# An antibody Fv against LsrG

The starting design was an antibody Fv modeled against the autoinducer 2-degrading protein LsrG from Thalassoglobus. Its heavy chain (HC) lay across a helical stretch of the target and the adjoining strand, while its light chain (LC) met the helices from the side. All structures and binding effects described here were computed, and none has been tested by experiment.

Target sequence: MFIVTVNFKAKPDKIEEFREAILFQAKSSRDNEAGCQQFDVVISQDDPSRFFVYEIYDDAAAFEVHKNSPHSAITGERVPDLIEERDLQIWTKIDG

Starting design: VH: QVQLVQSGAEVKKPGASVKLSCKASGFSFKYSYISWVRQAPGQGLEWMGEIDLGDGETNYAQKFQGRVTITADTSTSTAYMELSSLRSEDTAVYYCARRPGFKDRETNKTRGIGFSSWGQGTLVTVSS VL: DIQMTQSPSSLSASVGDKVTITCHASQGISFWLAWYQQKPGKAPKPLIYAASALQSGVPSRFSGGGSGADYTLTISSLQPEDFATYYCQQSDSEPFTFGQGTKVEIK

In silico complex, binder last:
């Protein structure tokens, strides 16, 4: 399994717009990508501008399909102007 | 609102250099590129190169390698393009254009996001 | 470099017509394609990115499609303000090359 995590810090005046954009991405990936197993968006209990995204794909090829999808391009157009920080990490599942 | 405001028209002689400016506002610099695109009279669009505003990394079209230098000053929110050894065929309108995006962690590149905003253009005329 | 070829180079159409412009890349570009509208003396205006995503504020009569090396821009019902030159551009790999343009004129 191919696991992706993303930490975001939204701009204070863009939190609601960012929430809308990332929830659109999450729903689009779950609904339209056969290789997307899970796409969770959570917010920090302490800082409403901090979001954590947890994504599970079948393999690296499924993640490549995700990156090349129209809904990911829409997100890539919107999100850069809504955030202060982005940190994406890629993980390999080692159990199962 | 995203704005890209370019410096005024220039008249140059062959062999000279020109340095154009592009003052930017209304977008995140860290996750943006500024490209320079030119258009000769009656001709199409030609990409010259770009700068990653996040880390200052540049990439140039091979045709302009060695003659073009693209820089940015984040403190003034301004990108620059300098073209040296000017020839009459360098007469064109020069545009700056913004491309939003994140680098792909594996390739160190961004893909697929077009130029979302363009400057008004700067006419450079090269004549003796 | 990826060569971009538009067809036709020009066309004449009437208000209300459906217009289709094609763009052929010299290799597959995986839908990393943008469309721009340019009027005389003006900067290009973005219309479509990622082959089919409408830029904010662009009317829904504009649509894009295609895959691989072959892409289209469609205007479903041409309006007076749509008479312009249209350019495609690939952003799959640098240098980000443009098509030669398609001029859409009043018939």
């Amino acid at each position: 399994m191919f696991i992706v995590t993303v930490n975001f810090k939204a701009k204070p005046d863009k939190i609601e717009e960012f929430r809308e954009a990332i929830l659109f991405q999450a729903k689009s990936s779950r609904d339209n990508e056969a290789g997307c197993q899970q796409f969770d968006v959570v917010i920090s209990q302490d800082d409403p501008s901090r979001f954590f995204v947890y994504e599970i794909y079948d393999d690296a090829a499924a993640f490549e399909v995700h990156k090349n999808s129209p809904h990911s391009a829409i997100t890539g157009e919107r999100v850069p102007d809504l955030i202060e920080e982005r940190d994406l990490q890629i993980w390999t599942k080692i159990d199962g | 609102q995203v704005q890209l405001v370019q410096s005024g028209a220039e008249v140059k002689k062959p062999g000279a250099s020109v340095k154009l400016s592009c003052k930017a506002s209304g977008f995140s610099f860290k996750y943006s590129y500024i490209s320079w695109v030119r258009q000769a009279p009656g001709q199409g669009l030609e990409w010259m190169g770009e700068i990653d505003l996040g880390d200052g990394e540049t990439n140039y079209a091979q045709k302009f390698q060695g003659r073009v230098t693209i820089t940015a000053d984040t403190s003034t929110s301004t990108a620059y393009m300098e073209l040296s050894s000017l020839r009459s065929e360098d007469t064109a309108v020069y545009y700056c254009a913004r491309r939003p995006g994140f680098k792909d962690r594996e390739t160190n590149k961004t893909r697929g996001i077009g130029f979302s905003s363009w400057g008004q253009g700067t006419l450079v005329t090269v004549s003796s | 470099d990826i060569q971009m070829t538009q067809s036709p180079s020009s066309l004449s159409a009437s208000v209300g017509d459906k217009v289709t412009i094609t763009c052929h890349a010299s290799q597959g570009i995986s839908f990393w394609l943008a469309w721009y509208q340019q009027k005389p003396g003006k900067a290009p205006k973005p219309l479509i990115y990622a082959a089919s995503a409408l830029q904010s504020g662009v009317p829904s009569r504009f649509s894009g499609g295609g895959s691989g090396a072959d892409y289209t821009l469609t205007i479903s019902s041409l309006q007076p303000e749509d008479f312009a030159t249209y350019y495609c551009q690939q952003s799959d790999s640098e240098p980000f090359t443009f098509g030669q343009g398609t001029k859409v004129e009043i018939k």

Numbering is sequential along each chain. Antibody residues are marked HC or LC, and unmarked residues belong to the target. Each variant was built on and compared with the baseline, the best design up to that point.

## The CDR-H3 loop

The first variant changed HC Arg98 to His and HC Arg111 to Ser. The arginines had formed salt bridges with Asp81 and Glu64, respectively. It ranked far worse, and the model could not place it reliably. Both replacements are shorter and largely uncharged, so lost charge pairing was a plausible cause.

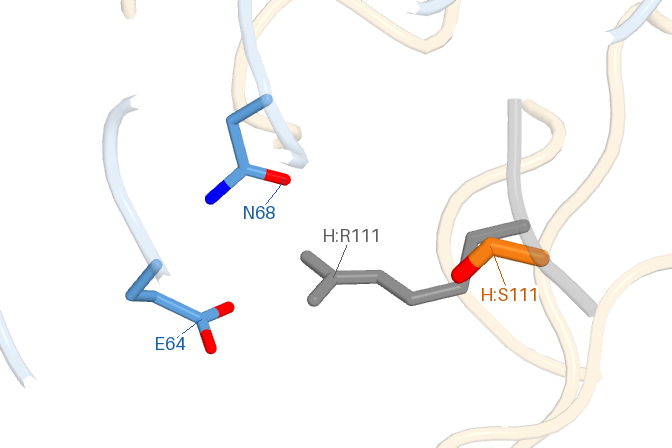
HC Arg111 to Ser is overlaid on the earlier pose near Glu64 and Asn68, with the old side chain gray, the new one orange and target residues blue. The close-ups each come from a single predicted structure, whose polar contacts are dashed; the text follows the consensus of the predictions, so the two can differ.

Next came HC Gly101 to His with HC Phe102 to Gln. The glycine only grazed Pro80, whereas the phenylalanine nestled against Val79, Pro80, Ile83 and Arg86. The pair was predicted to diminish binding sharply, and no dependable pose emerged. A polar amide may have suited this greasy patch poorly, or the histidine may have strained the loop.

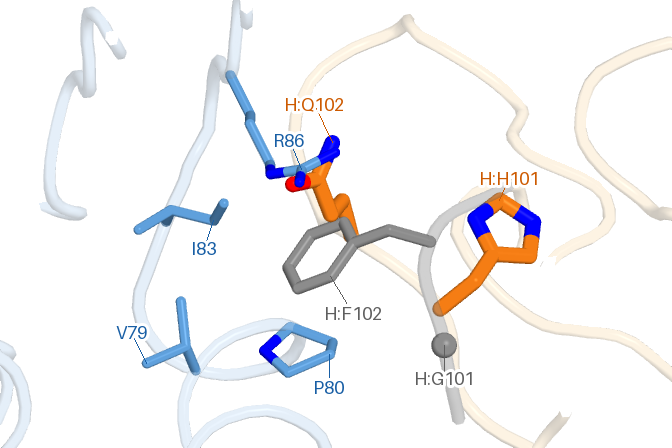
HC Gly101 to His and HC Phe102 to Gln are overlaid on the earlier pose beside Val79, Pro80, Ile83 and Arg86.

HC Arg111 to Ile altered only the partner of Glu64. This was expected to hurt badly, again leaving the binding mode uncertain. A single substitution sufficed, suggesting that the arginine's reach and positive charge mattered here.

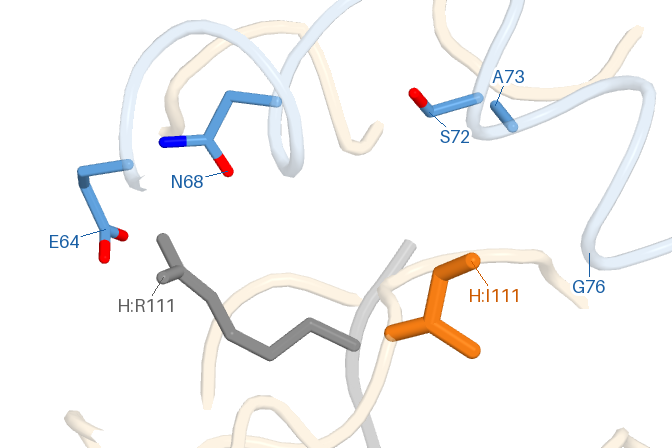
HC Arg111 to Ile is overlaid on the earlier pose among Glu64, Asn68, Ser72, Ala73 and Gly76.

## CDR-H1 and the target's strand

HC Tyr31 to Phe was paired with HC Tyr33 to Phe. The former tyrosine rested on Pro80, Ile83 and Arg86 and hydrogen-bonded to the Arg86 backbone, while the latter had no consistent contact. The variant ranked better and became the baseline. HC Phe31 gave up the hydrogen bond but extended its contacts to Glu84 and Glu85, HC Phe33 remained uninvolved, and HC Arg105 picked up Ile90. The ring may have settled more fully without its hydroxyl, though either substitution could have contributed.

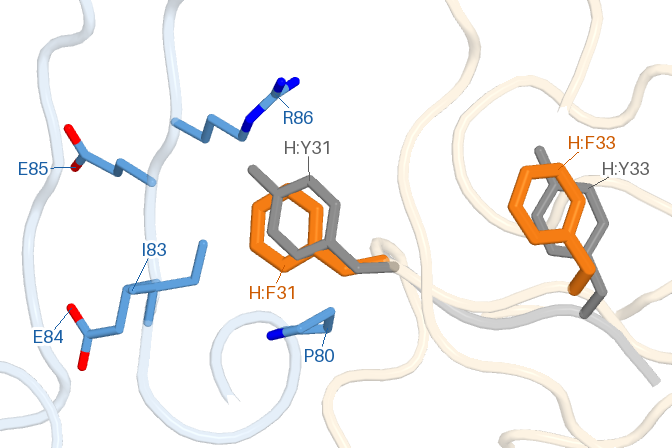
HC Tyr31 to Phe and HC Tyr33 to Phe are shown with Pro80, Ile83, Glu84, Glu85 and Arg86.

HC Ser28 to Gly removed a side chain from a residue that hydrogen-bonded with Lys11, Asp81 and the Pro80 backbone. Predicted binding was essentially unchanged, and the serine stayed. The glycine merely brushed Lys11 and Asp81, so those bonds were probably worth little, as is common where water competes for them.

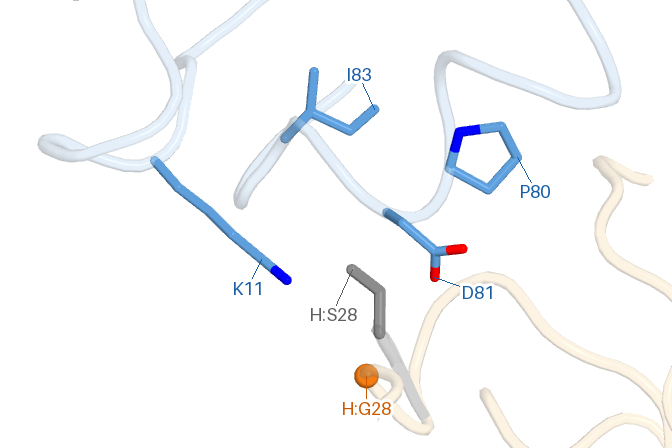
HC Ser28 to Gly is shown near Lys11, Pro80, Asp81 and Ile83.

## The helical face around Glu77

HC Pro100, which lay against Glu77 and Pro80, was changed to Lys. This was predicted to boost binding and was carried forward. The lysine kept both contacts, formed salt bridges with Glu77 and Asp81, and hydrogen-bonded to the Glu77 backbone. Its hydrocarbon stem apparently stood in for the proline while its amine complemented the acidic pair.

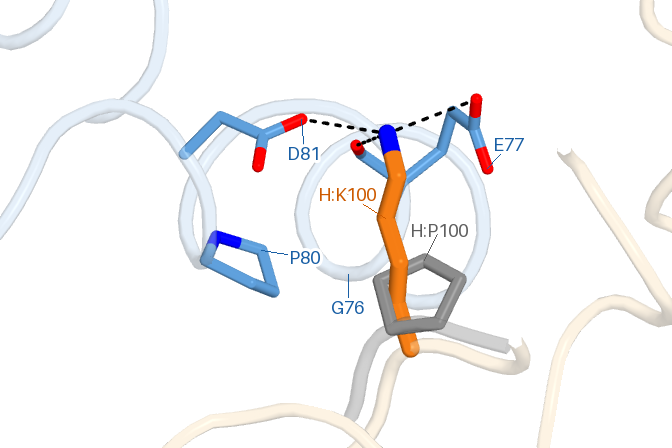
HC Pro100 to Lys is shown with Gly76, Glu77, Pro80 and Asp81.

On the other chain, LC Phe31 to Leu accompanied LC Tyr49 to Phe. In this baseline the phenylalanine touched Pro70, and the tyrosine, a framework residue, leaned on Ile74 and Glu77. The combination was expected to help, and both substitutions joined the baseline. LC Leu31 contacted Asn68, Ser69 and Pro70, LC Phe49 kept the tyrosine's partners, and HC Arg111 lost some packing against Asn68. Leucine may have fitted this turn more snugly, but the two effects were not separated.

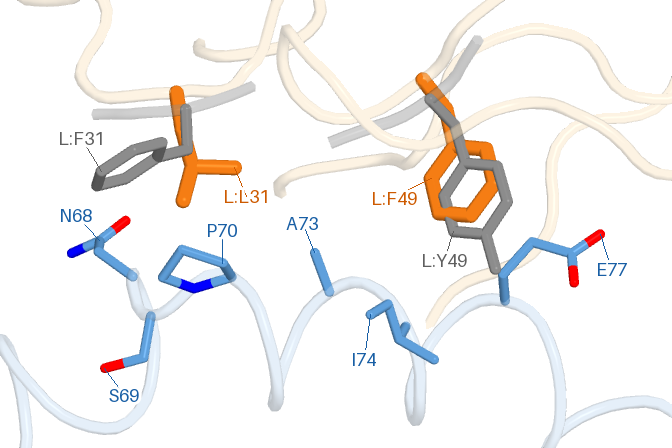
LC Phe31 to Leu and LC Tyr49 to Phe are shown along Asn68, Ser69, Pro70, Ala73, Ile74 and Glu77.

The following variant took HC Lys100 to Arg, at the Glu77 and Asp81 salt bridges, and returned LC Phe49 to Tyr, over Ile74 and Glu77. It ranked worse and was dropped. Both new residues reproduced the old contacts, although HC Ile113 slipped off Ala73. The contacts offered little explanation beyond that small shift.

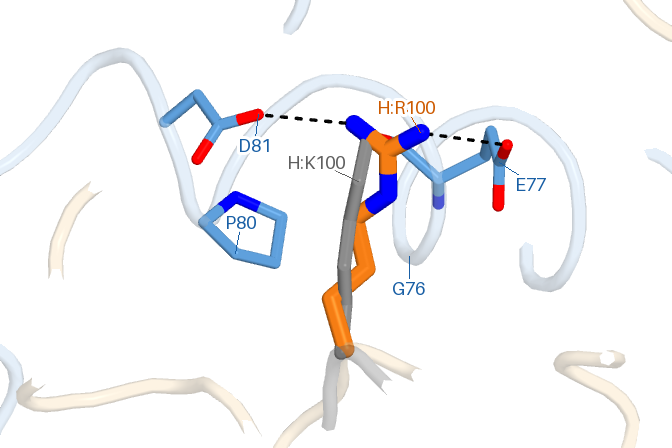
HC Lys100 to Arg is shown beside Gly76, Glu77, Pro80 and Asp81.

HC Lys100 to Arg was then combined with HC Ser28 to Asp. The lysine held the acidic pair, while the serine by now only skimmed Lys11, Pro80 and Ile83. The model predicted greatly diminished binding. Arginine again kept the salt bridges, HC Ile113 again lost Ala73, and the aspartate gained no firm hold on Lys11. Extra negative charge near Asp81 may have been unwelcome, though arginine was common to both setbacks.

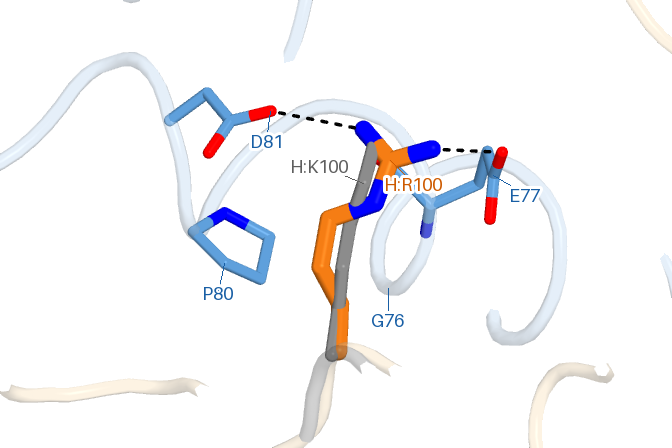
HC Lys100 to Arg, from the variant also carrying HC Ser28 to Asp, is shown with Gly76, Glu77, Pro80 and Asp81.

## Charged and nonpolar contacts along the helices

HC Asp104 to Phe replaced the salt-bridge partner of Lys67, while LC Phe49 to Leu replaced the ring on Ile74 and Glu77. Together they were expected to hurt considerably. HC Phe104 lay against Phe63, Lys67 and Leu88, and HC Ser28 regained its bond to the Pro80 backbone. However, LC Leu49 scarcely reached Glu77, and LC Gln55 lost its hydrogen bond to that residue. The new packing apparently could not repay the lost salt bridge and aromatic cover.

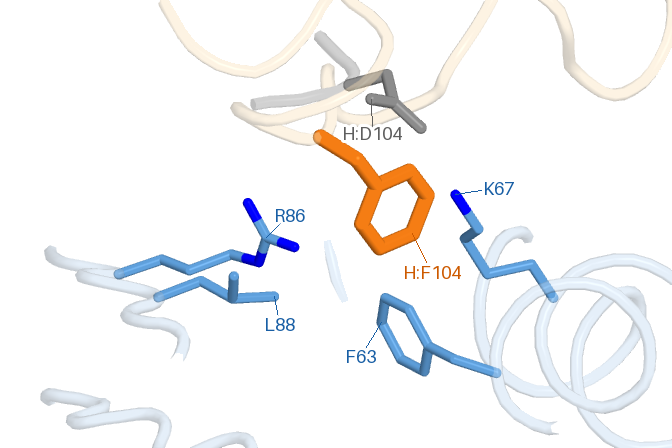
HC Asp104 to Phe is shown among Phe63, Lys67, Arg86 and Leu88.

Another variant changed HC Lys30 to Gln and HC Lys100 to Asp. The first lysine hydrogen-bonded to the Glu84 backbone, and the second engaged Glu77 and Asp81. It ranked much worse, with no trustworthy docking arrangement. Repulsion between the aspartate and the acidic pair was the likeliest cause, although both substitutions removed positive charge.

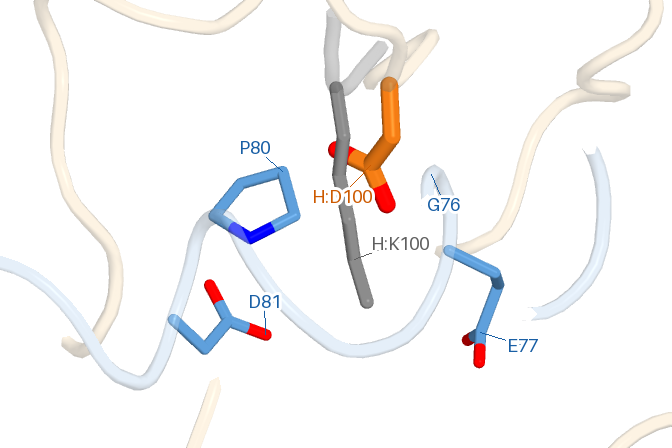
HC Lys100 to Asp is shown with Gly76, Glu77, Pro80 and Asp81.

LC Leu31 to Met, at the Asn68 to Pro70 turn, came with LC Phe49 to Arg, facing Ile74 and Glu77. These were predicted to diminish binding, so the baseline stood. Methionine kept the leucine's contacts. Arginine formed a salt bridge with Glu77 but abandoned Ile74, and the contacts from LC Gln55 to Glu77 and HC Ile113 to Ala73 disappeared. With HC Lys100 already paired to Glu77, covering Ile74 may have been worth more than another charge.

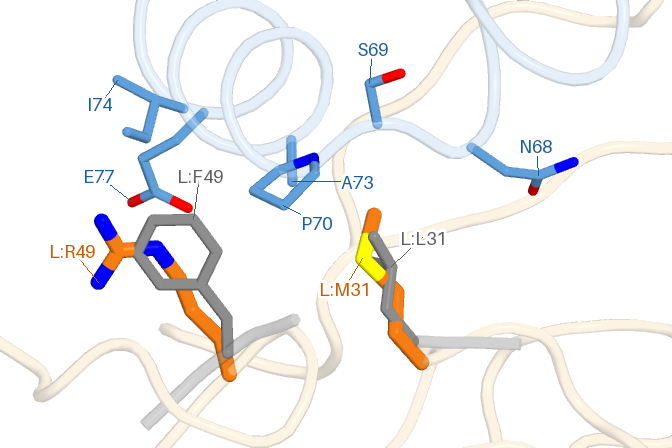
LC Leu31 to Met and LC Phe49 to Arg are shown along Asn68, Ser69, Pro70, Ala73, Ile74 and Glu77.

HC Phe27 to Trp and HC Arg98 to Tyr both concerned Asp81, which the phenylalanine grazed and the arginine held in a salt bridge. The ranking was far worse. Tryptophan found no lasting contact, tyrosine hardly met Asp81, and HC Ile113 lost Ala73. The missing salt bridge probably mattered, though the bulkier tryptophan could also have disturbed CDR-H1.

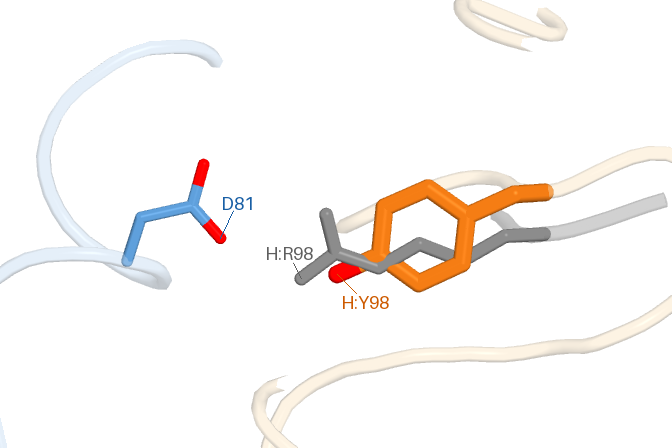
HC Arg98 to Tyr is shown next to Asp81.

## The Pro80 patch and the adjoining strand

HC Phe31 to Ile was tried with HC Arg111 to Val. The ring spanned Pro80 and Ile83 through Arg86, while the arginine bonded with Glu64 and Asn68. This was expected to hurt severely. Isoleucine lost Glu85 and Arg86, and valine touched only Lys67. HC Phe102 also left Val79, and HC Arg105 traded Ile90 for a salt bridge with Asp87. Both shorter side chains seemed to lack the necessary reach, echoing the earlier replacements of HC Arg111.

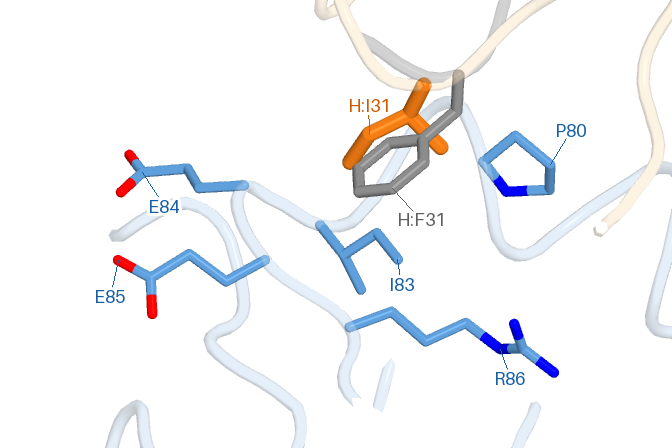
HC Phe31 to Ile is shown against Pro80, Ile83, Glu84, Glu85 and Arg86.

The two rings sharing Pro80, Ile83 and Arg86 were then changed together, HC Phe31 to Glu and HC Phe102 to Trp. Predicted binding fell steeply, and the complex could not be modeled with confidence. Glutamate would have brought negative charge close to Glu84 and Glu85, and tryptophan may have been too large.

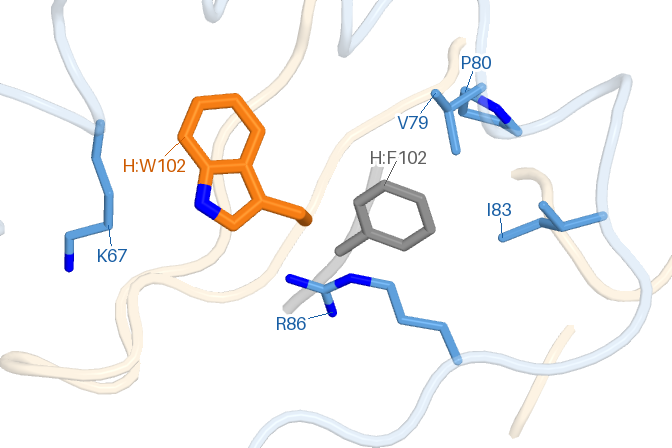
HC Phe102 to Trp is overlaid on the earlier pose among Lys67, Val79, Pro80, Ile83 and Arg86.

HC Lys100 to Glu and HC Phe102 to Tyr altered the residues serving the acidic pair and the patch around Val79 and Ile83. This variant ranked far worse and had no well-defined pose. As with aspartate, charge reversal probably caused repulsion, leaving the cost of the tyrosine's hydroxyl unknown.

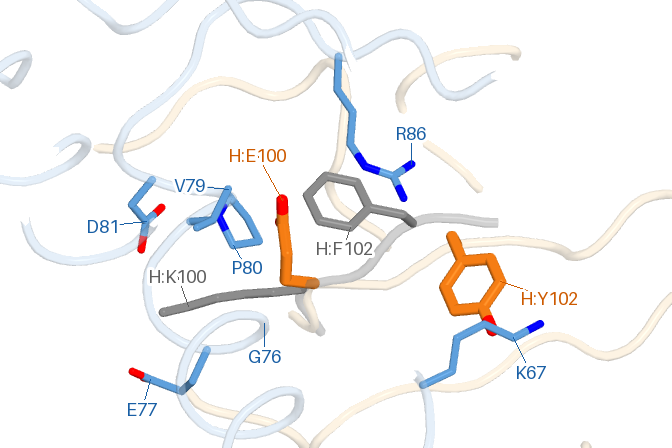
HC Lys100 to Glu and HC Phe102 to Tyr are overlaid on the earlier pose with Lys67, Gly76, Glu77, Val79, Pro80, Asp81 and Arg86.

HC Glu106, which rested against Ile90, was changed to Phe. It ranked about level with the baseline and was not kept. The ring made the same contact, suggesting that this position cared little about side-chain chemistry.

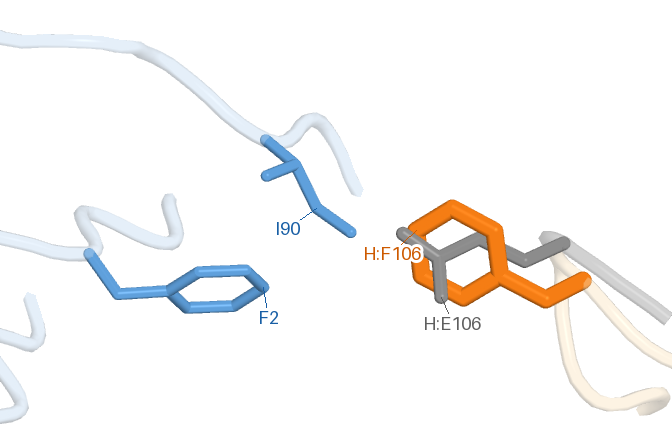
HC Glu106 to Phe is shown near Phe2 and Ile90.

## The resulting complex

The best design carried HC Tyr31 to Phe, HC Tyr33 to Phe, HC Pro100 to Lys, LC Phe31 to Leu and LC Tyr49 to Phe. It ranked far better than the start, and its interface was predicted with confidence.

Final design: VH: QVQLVQSGAEVKKPGASVKLSCKASGFSFKFSFISWVRQAPGQGLEWMGEIDLGDGETNYAQKFQGRVTITADTSTSTAYMELSSLRSEDTAVYYCARRKGFKDRETNKTRGIGFSSWGQGTLVTVSS VL: DIQMTQSPSSLSASVGDKVTITCHASQGISLWLAWYQQKPGKAPKPLIFAASALQSGVPSRFSGGGSGADYTLTISSLQPEDFATYYCQQSDSEPFTFGQGTKVEIK

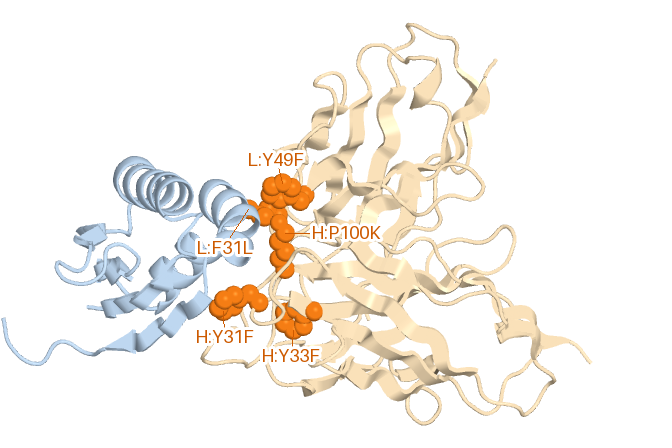
The whole final complex is shown with the target pale blue, the binder pale orange and side chains that differ from the start as orange spheres.

## What LsrG wants from a binder

The predictions favored long, positive side chains facing the helical acids: HC Arg111 at Glu64, HC Lys100 between Glu77 and Asp81, and probably HC Arg98 at Asp81. Only the first two were supported by single substitutions. HC Asp104 supplied the opposite charge for Lys67.

Between these charges, the models preferred well-fitted nonpolar groups: HC Phe31 and HC Phe102 around Pro80 and Ile83, LC Phe49 over Ile74, and LC Leu31 at the turn near Pro70. These preferences came from paired substitutions and were less certain individually. HC Ile113, LC Trp32 and LC Gln55 completed the helical contact, while HC Ser28 and HC Glu106 each tolerated a replacement.

The predictions argued against shortening the arginines, placing acids near Glu77 and Asp81, and giving up phenylalanine on the nonpolar patches. Even arginine in place of HC Lys100 appeared only in poorer variants, so the right charge may also need the right shape.